Substitutions in a nanobody against a winged helix-turn-helix protein

The target is a winged helix-turn-helix domain-containing protein from Micrococcaceae.

Target sequence: MSNILMNRTRSQIVRFLLKNGPSTCGEIGAELQASTSTIRRQLNFLGNAGLVQRASNQFTASPENVQRQTDDFAATFHCPVMQQDGLAPMN

Starting nanobody, numbered sequentially: QVQLVESGGGLVQAGDSLRLSCAASGRTVTFALMGWFRQAPGKERERVASIRVDTGITDYADSVKGRFTISRDNAKRTLYLQMNTLKPEDTAVYYCAAIAGFLSLYWGQGTQVTVSS

A model of the two together, with the target as the first chain:
Amino acid sequence: MSNILMNRTRSQIVRFLLKNGPSTCGEIGAELQASTSTIRRQLNFLGNAGLVQRASNQFTASPENVQRQTDDFAATFHCPVMQQDGLAPMN
Amino acid sequence: QVQLVESGGGLVQAGDSLRLSCAASGRTVTFALMGWFRQAPGKERERVASIRVDTGITDYADSVKGRFTISRDNAKRTLYLQMNTLKPEDTAVYYCAAIAGFLSLYWGQGTQVTVSS
């Protein structure tokens, strides 16, 4: 299963919510220049993955869960530990 | 706001080369990690190449080692992927991704690369 944040719109939504706090679909759609139906669909994916919670008509992102997903993804960018054979670790 | 925009994709023949570009626009953000990912039809998105911005350390998927080269131009805030000796199995949508500090993961829209036999 690929990381839920391997999607441009979902990454944008999460970043918006972490910056602005509780927000409606309309507020997110206005910022991202996307329809409310597109935003609602992506918020459903994020909610099912535990990254976003809904209270009434507002959505919030979980900083802890977003950080975990981002850290998991960032691990795919780094050189593997085996590439430092015979060399001291970084700093 | 920060946006990543890929370009340089297209239709080419097996054995050809292409260079992909990923330009960062908008608010200035210092990226720590950048990379190229690709997704072929019906497959999961996979890492192709990555670079650590401050050190220049790179990593490549085994399937592209020796054929693809990732590089960066700091002055232009642009990430590149030089793709040589292209094969039909390299056909995919290629995505630029970047991480800038805490909780800041950015993706481009993708650019299609199609390699015909």
């Amino acid at each position: 299963m690929s990381n839920i944040l391997m999607n441009r719109t979902r990454s944008q939504i999460v970043r918006f919510l972490l910056k602005n706090g509780p927000s409606t679909c309309g507020e997110i759609g206005a910022e991202l220049q996307a329809s409310t139906s597109t935003i609602r669909r992506q918020l459903n994916f994020l909610g099912n993955a535990g990254l976003v919670q809904r209270a009434s008509n507002q959505f919030t992102a979980s900083p802890e869960n977003v950080q975990r997903q981002t850290d998991d993804f960032a691990a795919t960018f780094h050189c593997p530990v085996m590439q430092q054979d015979g060399l001291a670790p970084m700093n | 706001q920060v946006q990543l925009v890929e370009s340089g994709g297209g239709l080419v023949q097996a054995g050809d080369s292409l260079r992909l570009s990923c330009a960062a626009s908008g608010r200035t953000v210092t990226f720590a990690l950048m990379g190229w990912f690709r997704q072929a039809p019906g497959k999961e998105r996979e890492r192709v190449a990555s670079i650590r911005v401050d050190t220049g350390i790179t990593d490549y998927a085994d399937s592209v080692k020796g054929r693809f080269t990732i590089s960066r131009d700091n002055a232009k805030r642009t990430l590149y992927l030089q793709m040589n000796t292209l094969k039909p199995e390299d056909t995919a949508v290629y995505y630029c991704a970047a991480i800038a500090g805490f909780l800041s993961l950015y993706w481009g829209q993708g650019t299609q690369v199609t390699v015909s036999s």

Nothing here was measured: all structures and effects on binding are computational predictions.

Carrying serine in place of Thr28 and methionine in place of Ile99, the nanobody was predicted to bind about as well as the starting design, which remained the current lead. Position 28, in CDR1, made no lasting contact either way. In CDR3, Ile99 lay against the target's Phe73, Ala74 and Phe77, and the flexible methionine kept that hydrophobic patch covered while also reaching Thr70.

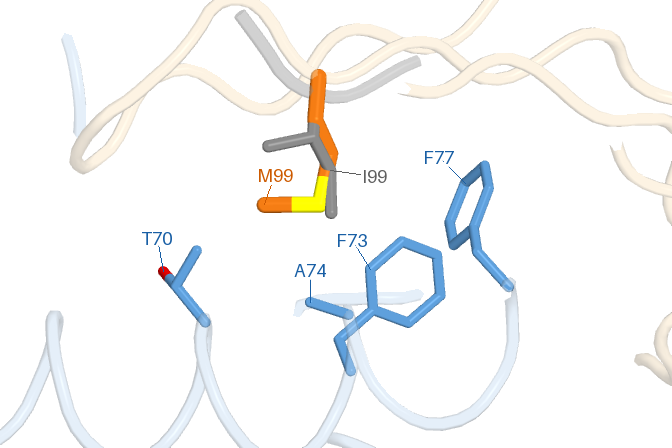
Methionine in place of Ile99 beside target Thr70, Phe73, Ala74 and Phe77, with the old side chain gray, the new one orange and target residues blue. In every panel, a dashed line is a polar contact in that particular model; the description keeps to bonds found in a majority of the models.

For histidine in place of Ala97 with valine in place of Ile99, predicted binding fell sharply. The variant could not be placed reliably on the target. Both original CDR3 residues had touched the target's Phe73, and a polar ring may not fit where alanine sat, though the substitutions were not separated.

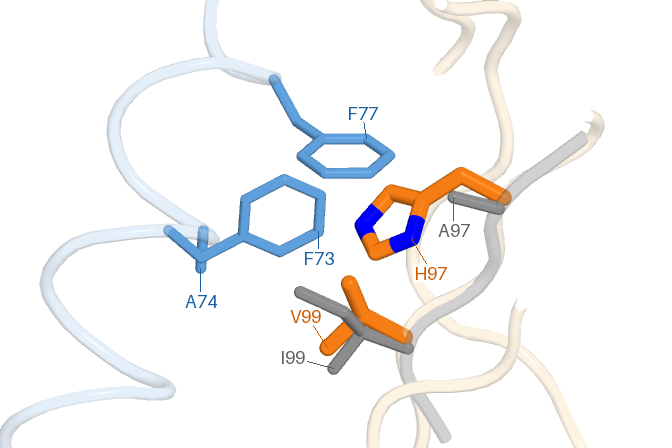
Valine at 99 and histidine at 97, laid onto the earlier pose, with target Phe73, Ala74 and Phe77.

Once isoleucine was introduced in place of Thr58 and leucine in place of Ile99, modelled binding was neither tighter nor weaker, and the lead stood. Position 58, in CDR2, stayed clear of the target. The pose shifted, and Leu99 met the target's Thr70 instead of the aromatic patch, a loss that surprisingly carried no evident cost.

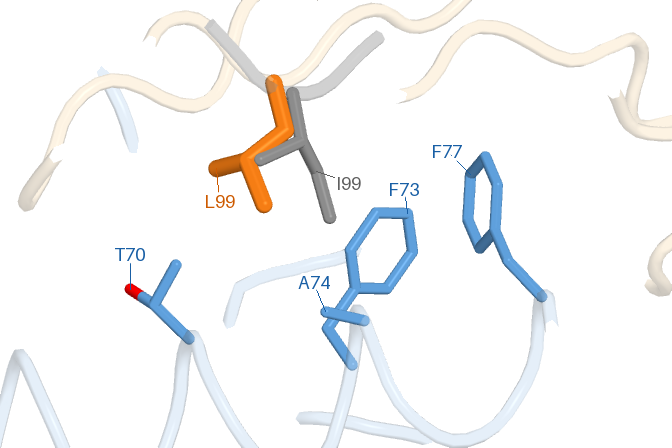
Leucine in place of Ile99, with target Thr70, Phe73, Ala74 and Phe77.

With proline in place of Gly35 and arginine in place of Tyr106, the nanobody was predicted to be a much weaker binder. No dependable complex emerged. Tyr106 had rested against the target's Arg15, where another positive charge could be repelled, while proline at 35, a position that only grazed target Phe77, could distort the nanobody's strand.

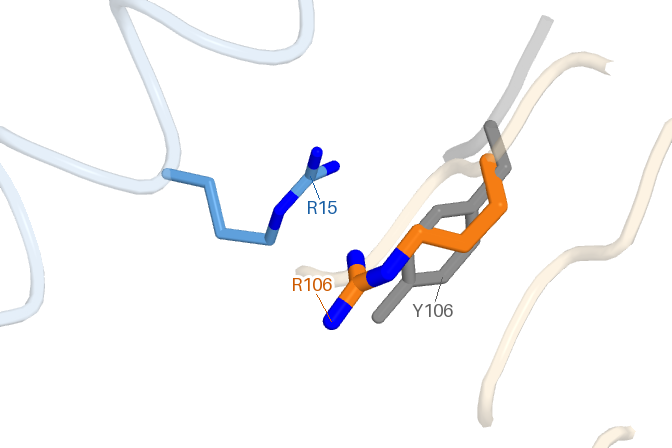
Arginine in place of Tyr106, with target Arg15.

The prediction for alanine in place of Ile99 was a steep drop in binding. This single substitution left the binding mode uncertain, presumably because a methyl group is too small to fill the space against the target's Phe73, Ala74 and Phe77.

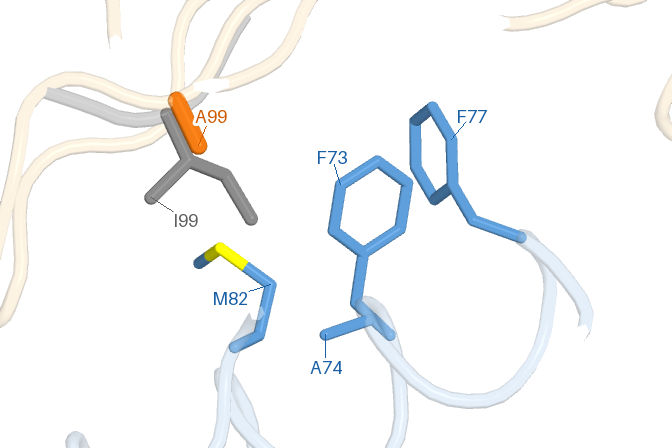
Alanine in place of Ile99, with target Phe73, Ala74, Phe77 and Met82.

Given isoleucine in place of Val29 and aspartate in place of Ala100, the nanobody became a far weaker binder in the model. It had no convincing placement. Neither original residue, in CDR1 and CDR3 respectively, had held a contact with the target, so the contacts do not explain this.

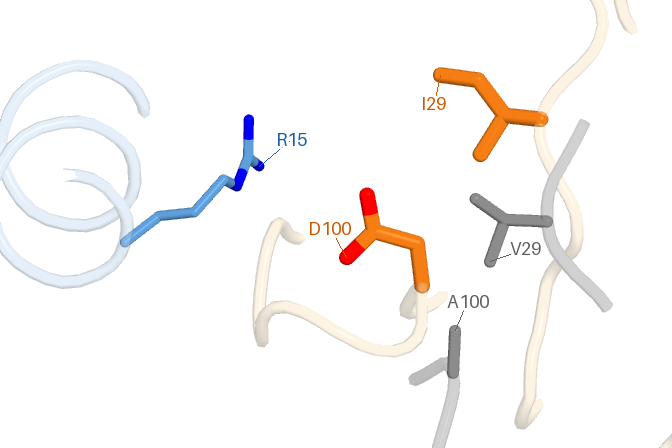
Aspartate at 100 and isoleucine at 29, with target Arg15.

Carrying arginine in place of Thr55 and isoleucine in place of Leu103, the nanobody was expected to be a stronger binder, and it became the current lead. Arg55, in CDR2, only brushed the target's Met82. In CDR3, Leu103 had touched target Leu18, Val66 and Gln67; isoleucine kept just Gln67, while the neighbouring Ser104 settled against target Arg15. The loop may have sat better, but neither substitution can take sole credit.

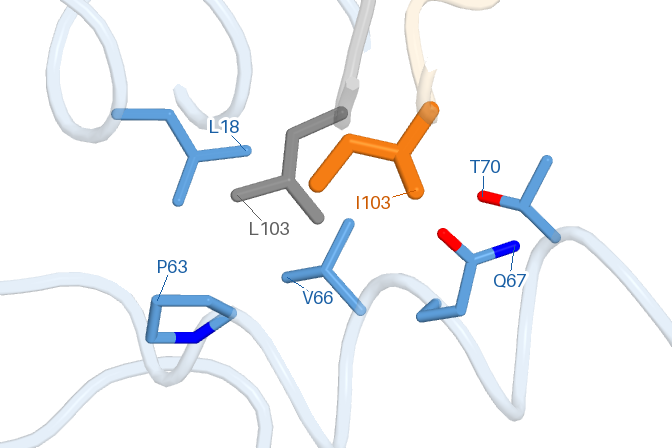
Isoleucine in place of Leu103, with target Leu18, Pro63, Val66, Gln67 and Thr70.

For methionine in place of Leu33 with phenylalanine in place of Ile99, predicted binding went down. Met33, in CDR1, kept the target's Phe77 but traded Ala74 for Cys79. Phe99 touched target Thr70 and Ala74 and neither phenylalanine, suggesting that a rigid ring fits this patch poorly.

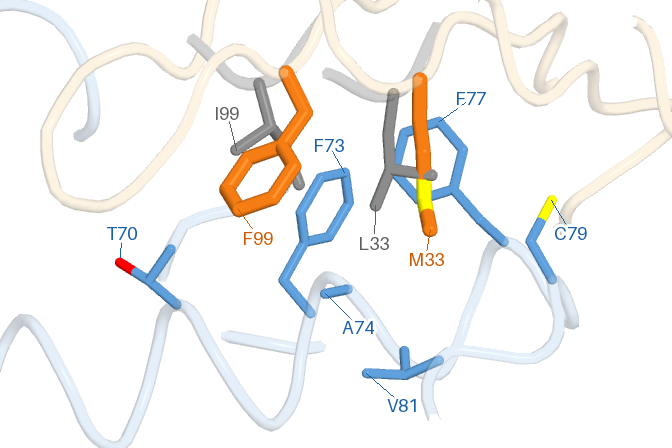
Phenylalanine at 99 and methionine at 33, with target Thr70, Phe73, Ala74, Phe77 and Cys79.

Once arginine went in place of Asp59 and proline in place of Ile103, the modelled binder was weaker. Arg59, in CDR2, added a hydrogen bond to the backbone of the target's His78, but the pose shifted and the nanobody's Arg47 lost its hold on that histidine. Pro103 touched target Leu18 instead of Gln67, and Ser104 left target Arg15.

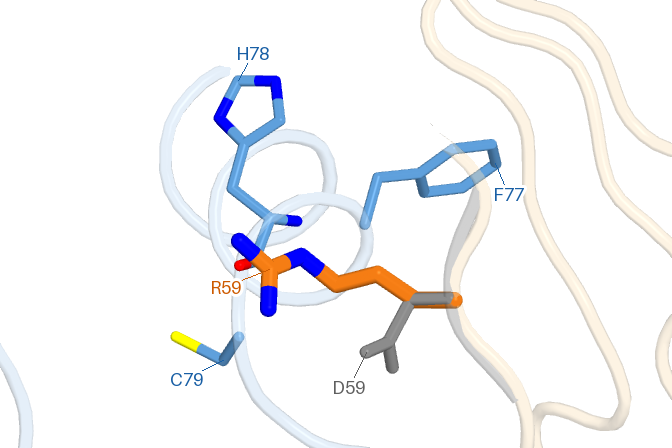
Arginine in place of Asp59, the old binder laid onto the new pose, with target Phe77, His78 and Cys79.

With glycine in place of Leu33 and phenylalanine in place of Leu105, the nanobody was predicted to bind less well than the current lead. Phe105, in CDR3, kept leucine's contacts with the target's Leu5, Phe73 and Arg15 and added Ser11. Glycine, however, gave up nearly all of Leu33's contact with target Ala74 and Phe77, a plausible cause, and the pose moved.

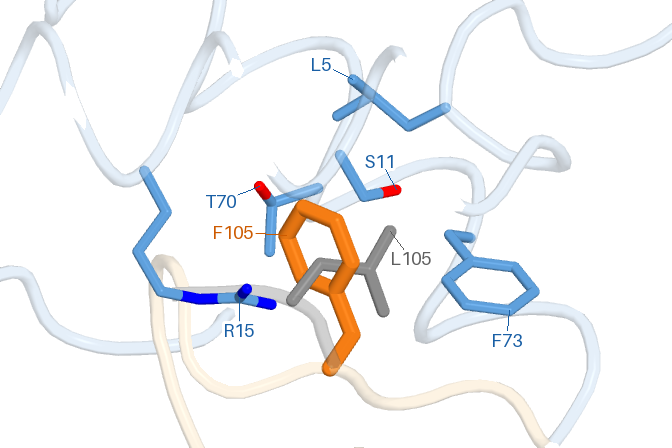
Phenylalanine in place of Leu105, with target Leu5, Ser11, Arg15, Thr70 and Phe73.

The call for lysine in place of Arg52 with leucine in place of Phe102 was lower predicted binding. Arg52, in CDR2, had lain along the target's Cys79 and Val81 and hydrogen-bonded to the Pro80 backbone; lysine kept the charge but none of these contacts. Leu102, in CDR3, found target Pro89, while the nanobody's Arg47 and Ser104 both lost contacts.

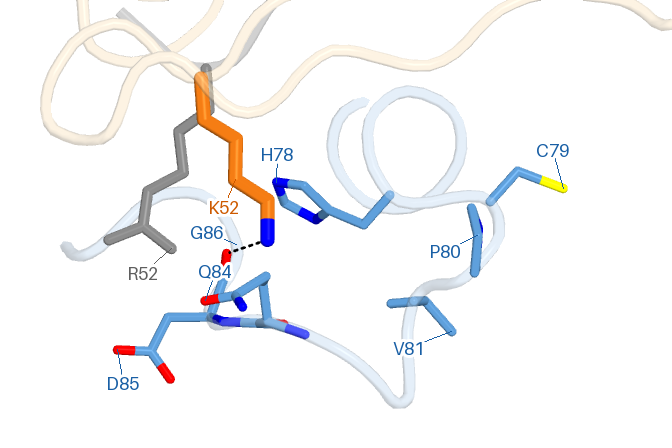
Lysine in place of Arg52, with target residues including His78, Cys79, Pro80 and Val81.

Once proline was introduced in place of Leu105, the nanobody was predicted to bind more tightly, and this became the current lead. Proline preserved the contacts with the target's Leu5 and Phe73 and the backbone hydrogen bond to Arg15. Next door, Ser104 now hydrogen-bonded to the backbone of target Ser11, and Phe102 closed on target Gln67. The ring probably steadied CDR3 in a useful shape while keeping the site nonpolar.

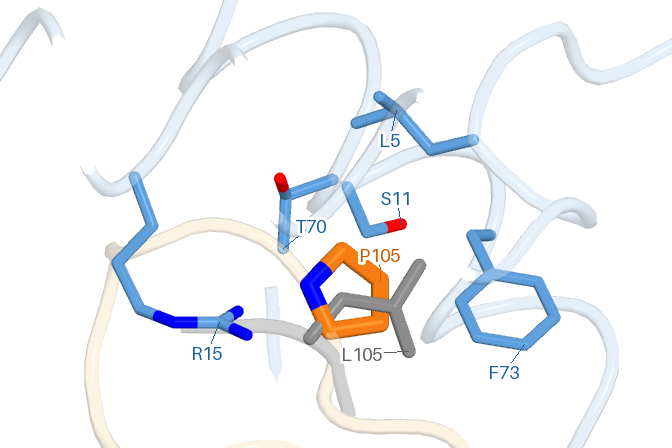
Proline in place of Leu105, with target Leu5, Ser11, Arg15, Thr70 and Phe73.

Carrying glycine in place of Ile99 and phenylalanine in place of Tyr106, the nanobody was expected to bind far more weakly. Phe106 still lay against the target's Arg15, whereas Gly99 lost Phe73, Ala74 and Phe77 altogether. Together with the alanine result, this points to the emptied hydrophobic site.

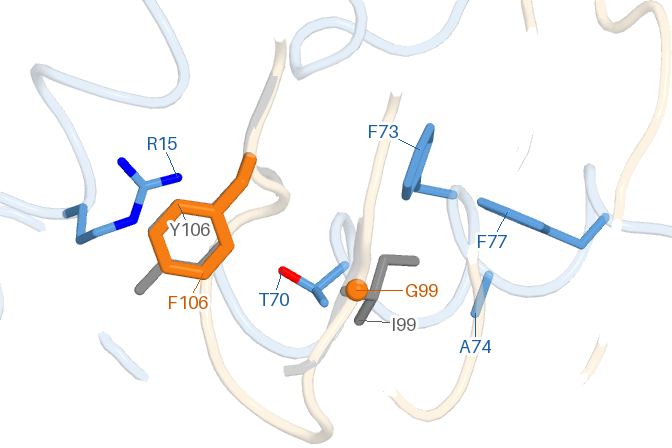
Glycine at 99 and phenylalanine at 106, with target Arg15, Thr70, Phe73, Ala74 and Phe77.

For leucine in place of both Phe102 and Pro105, computed binding was down. Leu102 stayed on the target's Gln67 and added a backbone hydrogen bond, and Leu105 matched proline's contacts. Yet Ser104 lost its hydrogen bonds to target Ser11 and Arg15, consistent with proline having organised the loop.

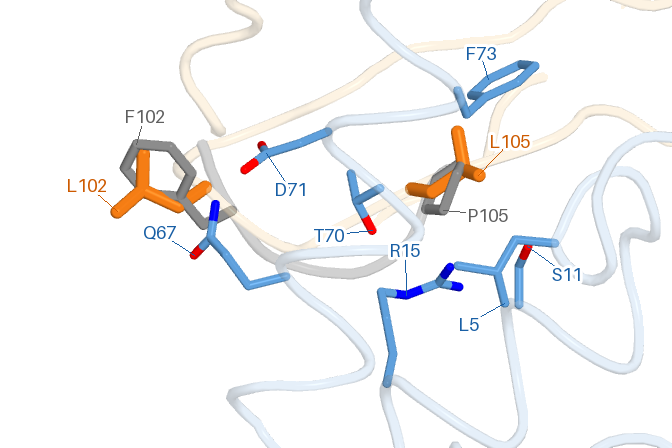
Leucine at 105 and 102, with target residues including Leu5, Ser11, Arg15, Gln67 and Phe73.

With methionine in place of Ile103 and glycine in place of Ser104, the modelled binder became tighter and took over as the current lead. Isoleucine had by now only skimmed the target, but methionine stretched along its Arg15, Leu18 and Lys19 and made a backbone hydrogen bond to Arg15. Glycine gave up serine's contacts with target Ser11 and Val14, and its backbone bonded to Arg15 and Thr70. A longer nonpolar side chain and a closer backbone approach may both have helped, although the nanobody's Arg27 now sat near the like-charged target Lys19.

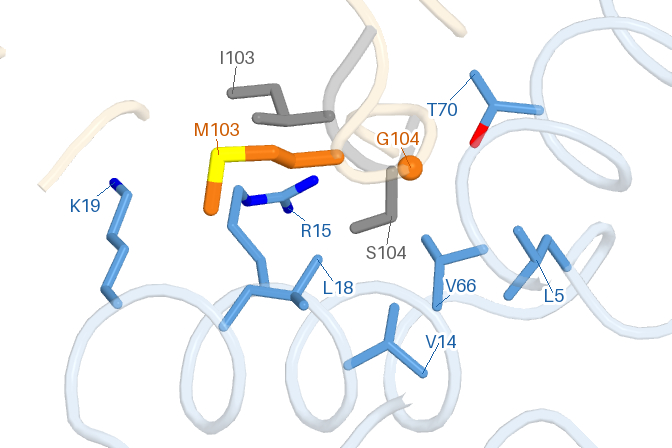
Glycine at 104 and methionine at 103, with target residues including Val14, Arg15, Leu18, Lys19 and Thr70.

Carrying lysine in place of Arg27 and aspartate in place of Pro105, the nanobody was predicted to be a much poorer binder. No trustworthy pose was found. Lysine left the positive charge in CDR1 unchanged, so the likelier cause was the carboxylate at 105, which would be costly to bury against the target's Leu5 and Phe73.

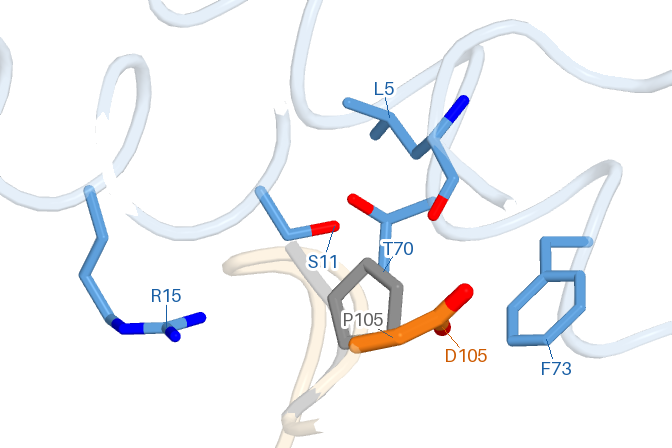
Aspartate in place of Pro105, laid onto the earlier pose, with target Leu5, Ser11, Arg15, Thr70 and Phe73.

The prediction for phenylalanine in place of Met103 was flat binding, so methionine stayed. The ring made the same contacts with the target's Arg15, Leu18 and Lys19, suggesting room for either large nonpolar shape. The nanobody's Arg27 moved away from target Lys19, but Gly104 lost its bond to target Thr70.

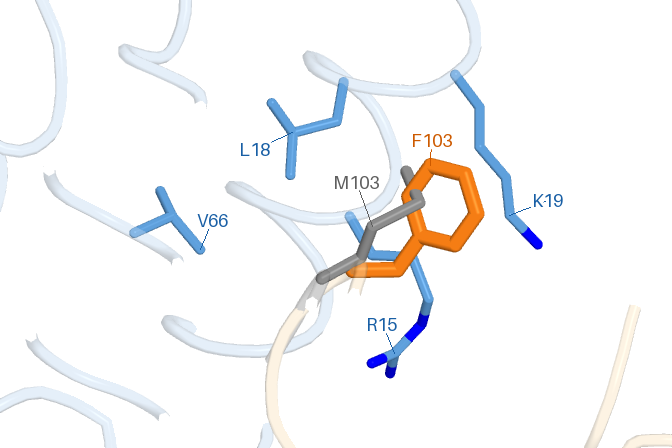
Phenylalanine in place of Met103, with target Arg15, Leu18, Lys19 and Val66.

Once glutamate was introduced in place of Arg52 and valine in place of Ile99, modelled binding was essentially unchanged, and the lead was kept. Arg52 no longer had a lasting contact to lose, and glutamate touched the target's Val81. Valine retained target Phe73, Ala74 and Phe77, which casts suspicion on His97 in the second round, though the background differed.

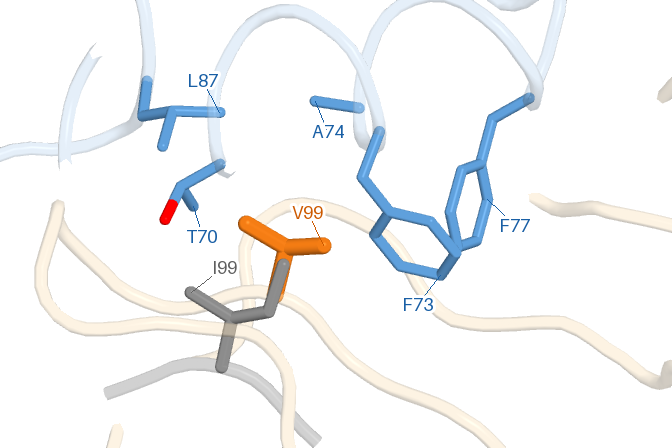
Valine in place of Ile99, with target Thr70, Phe73, Ala74, Phe77 and Leu87.

With phenylalanine in place of both Met34 and Asp59, the nanobody was expected to be a weaker binder than the current lead. Position 34, in CDR1, still hardly reached the target's Phe77, and position 59 still lay against His78, so the contacts offer little explanation. Residue 34 usually points into a nanobody's core, where extra bulk may have been awkward.

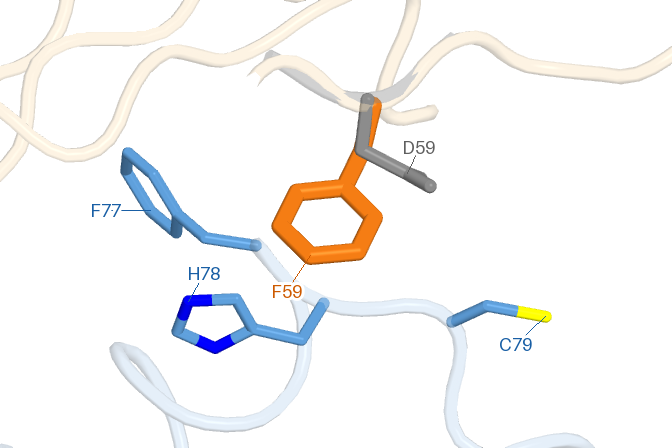
Phenylalanine in place of Asp59, with target Phe77, His78 and Cys79.

The best design came from the fifteenth round and carried Arg55, Met103, Gly104 and Pro105. It was predicted to bind far better than the starting nanobody, with a confidently modelled interface.

Its sequence: QVQLVESGGGLVQAGDSLRLSCAASGRTVTFALMGWFRQAPGKERERVASIRVDRGITDYADSVKGRFTISRDNAKRTLYLQMNTLKPEDTAVYYCAAIAGFMGPYWGQGTQVTVSS

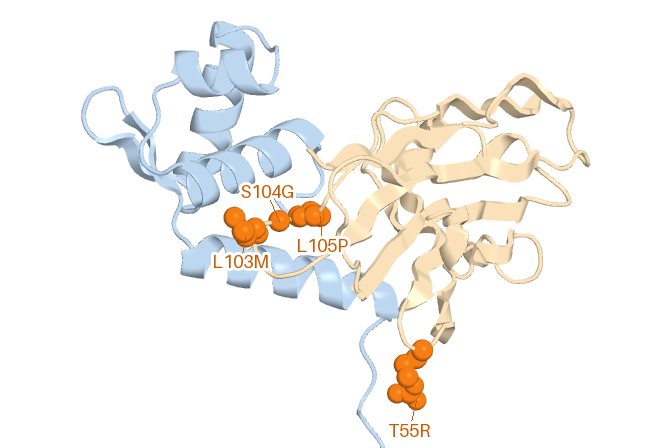
The whole final complex, with the target pale blue, the binder pale orange and side chains that differ from the start as orange spheres.

The predictions favor a binder that covers the target's Phe73, Ala74 and Phe77 with nonpolar side chains: Leu33, framework Phe37 and a medium-sized residue at 99, where isoleucine, methionine, leucine and valine all appeared in designs that held their ground. Along the target's helix bearing Arg15, they favor methionine or phenylalanine at 103, paired with glycine at 104, then proline at 105 against Leu5 and Phe73, and an aromatic ring at 106 beside Arg15. Framework Trp107, against target Leu5 to Arg8, and the hydrogen bonds from Arg47 and Ser50 to the target backbone at Thr76 and Phe77 also carried the modelled interface, though these residues were never varied.

The clearest thing to avoid is shrinking position 99 to alanine. On the weaker evidence of paired substitutions, the predictions also argue against glycine at 33 or 99, rings at 97 or 99, proline at 35, and charges at 100, 105 or 106.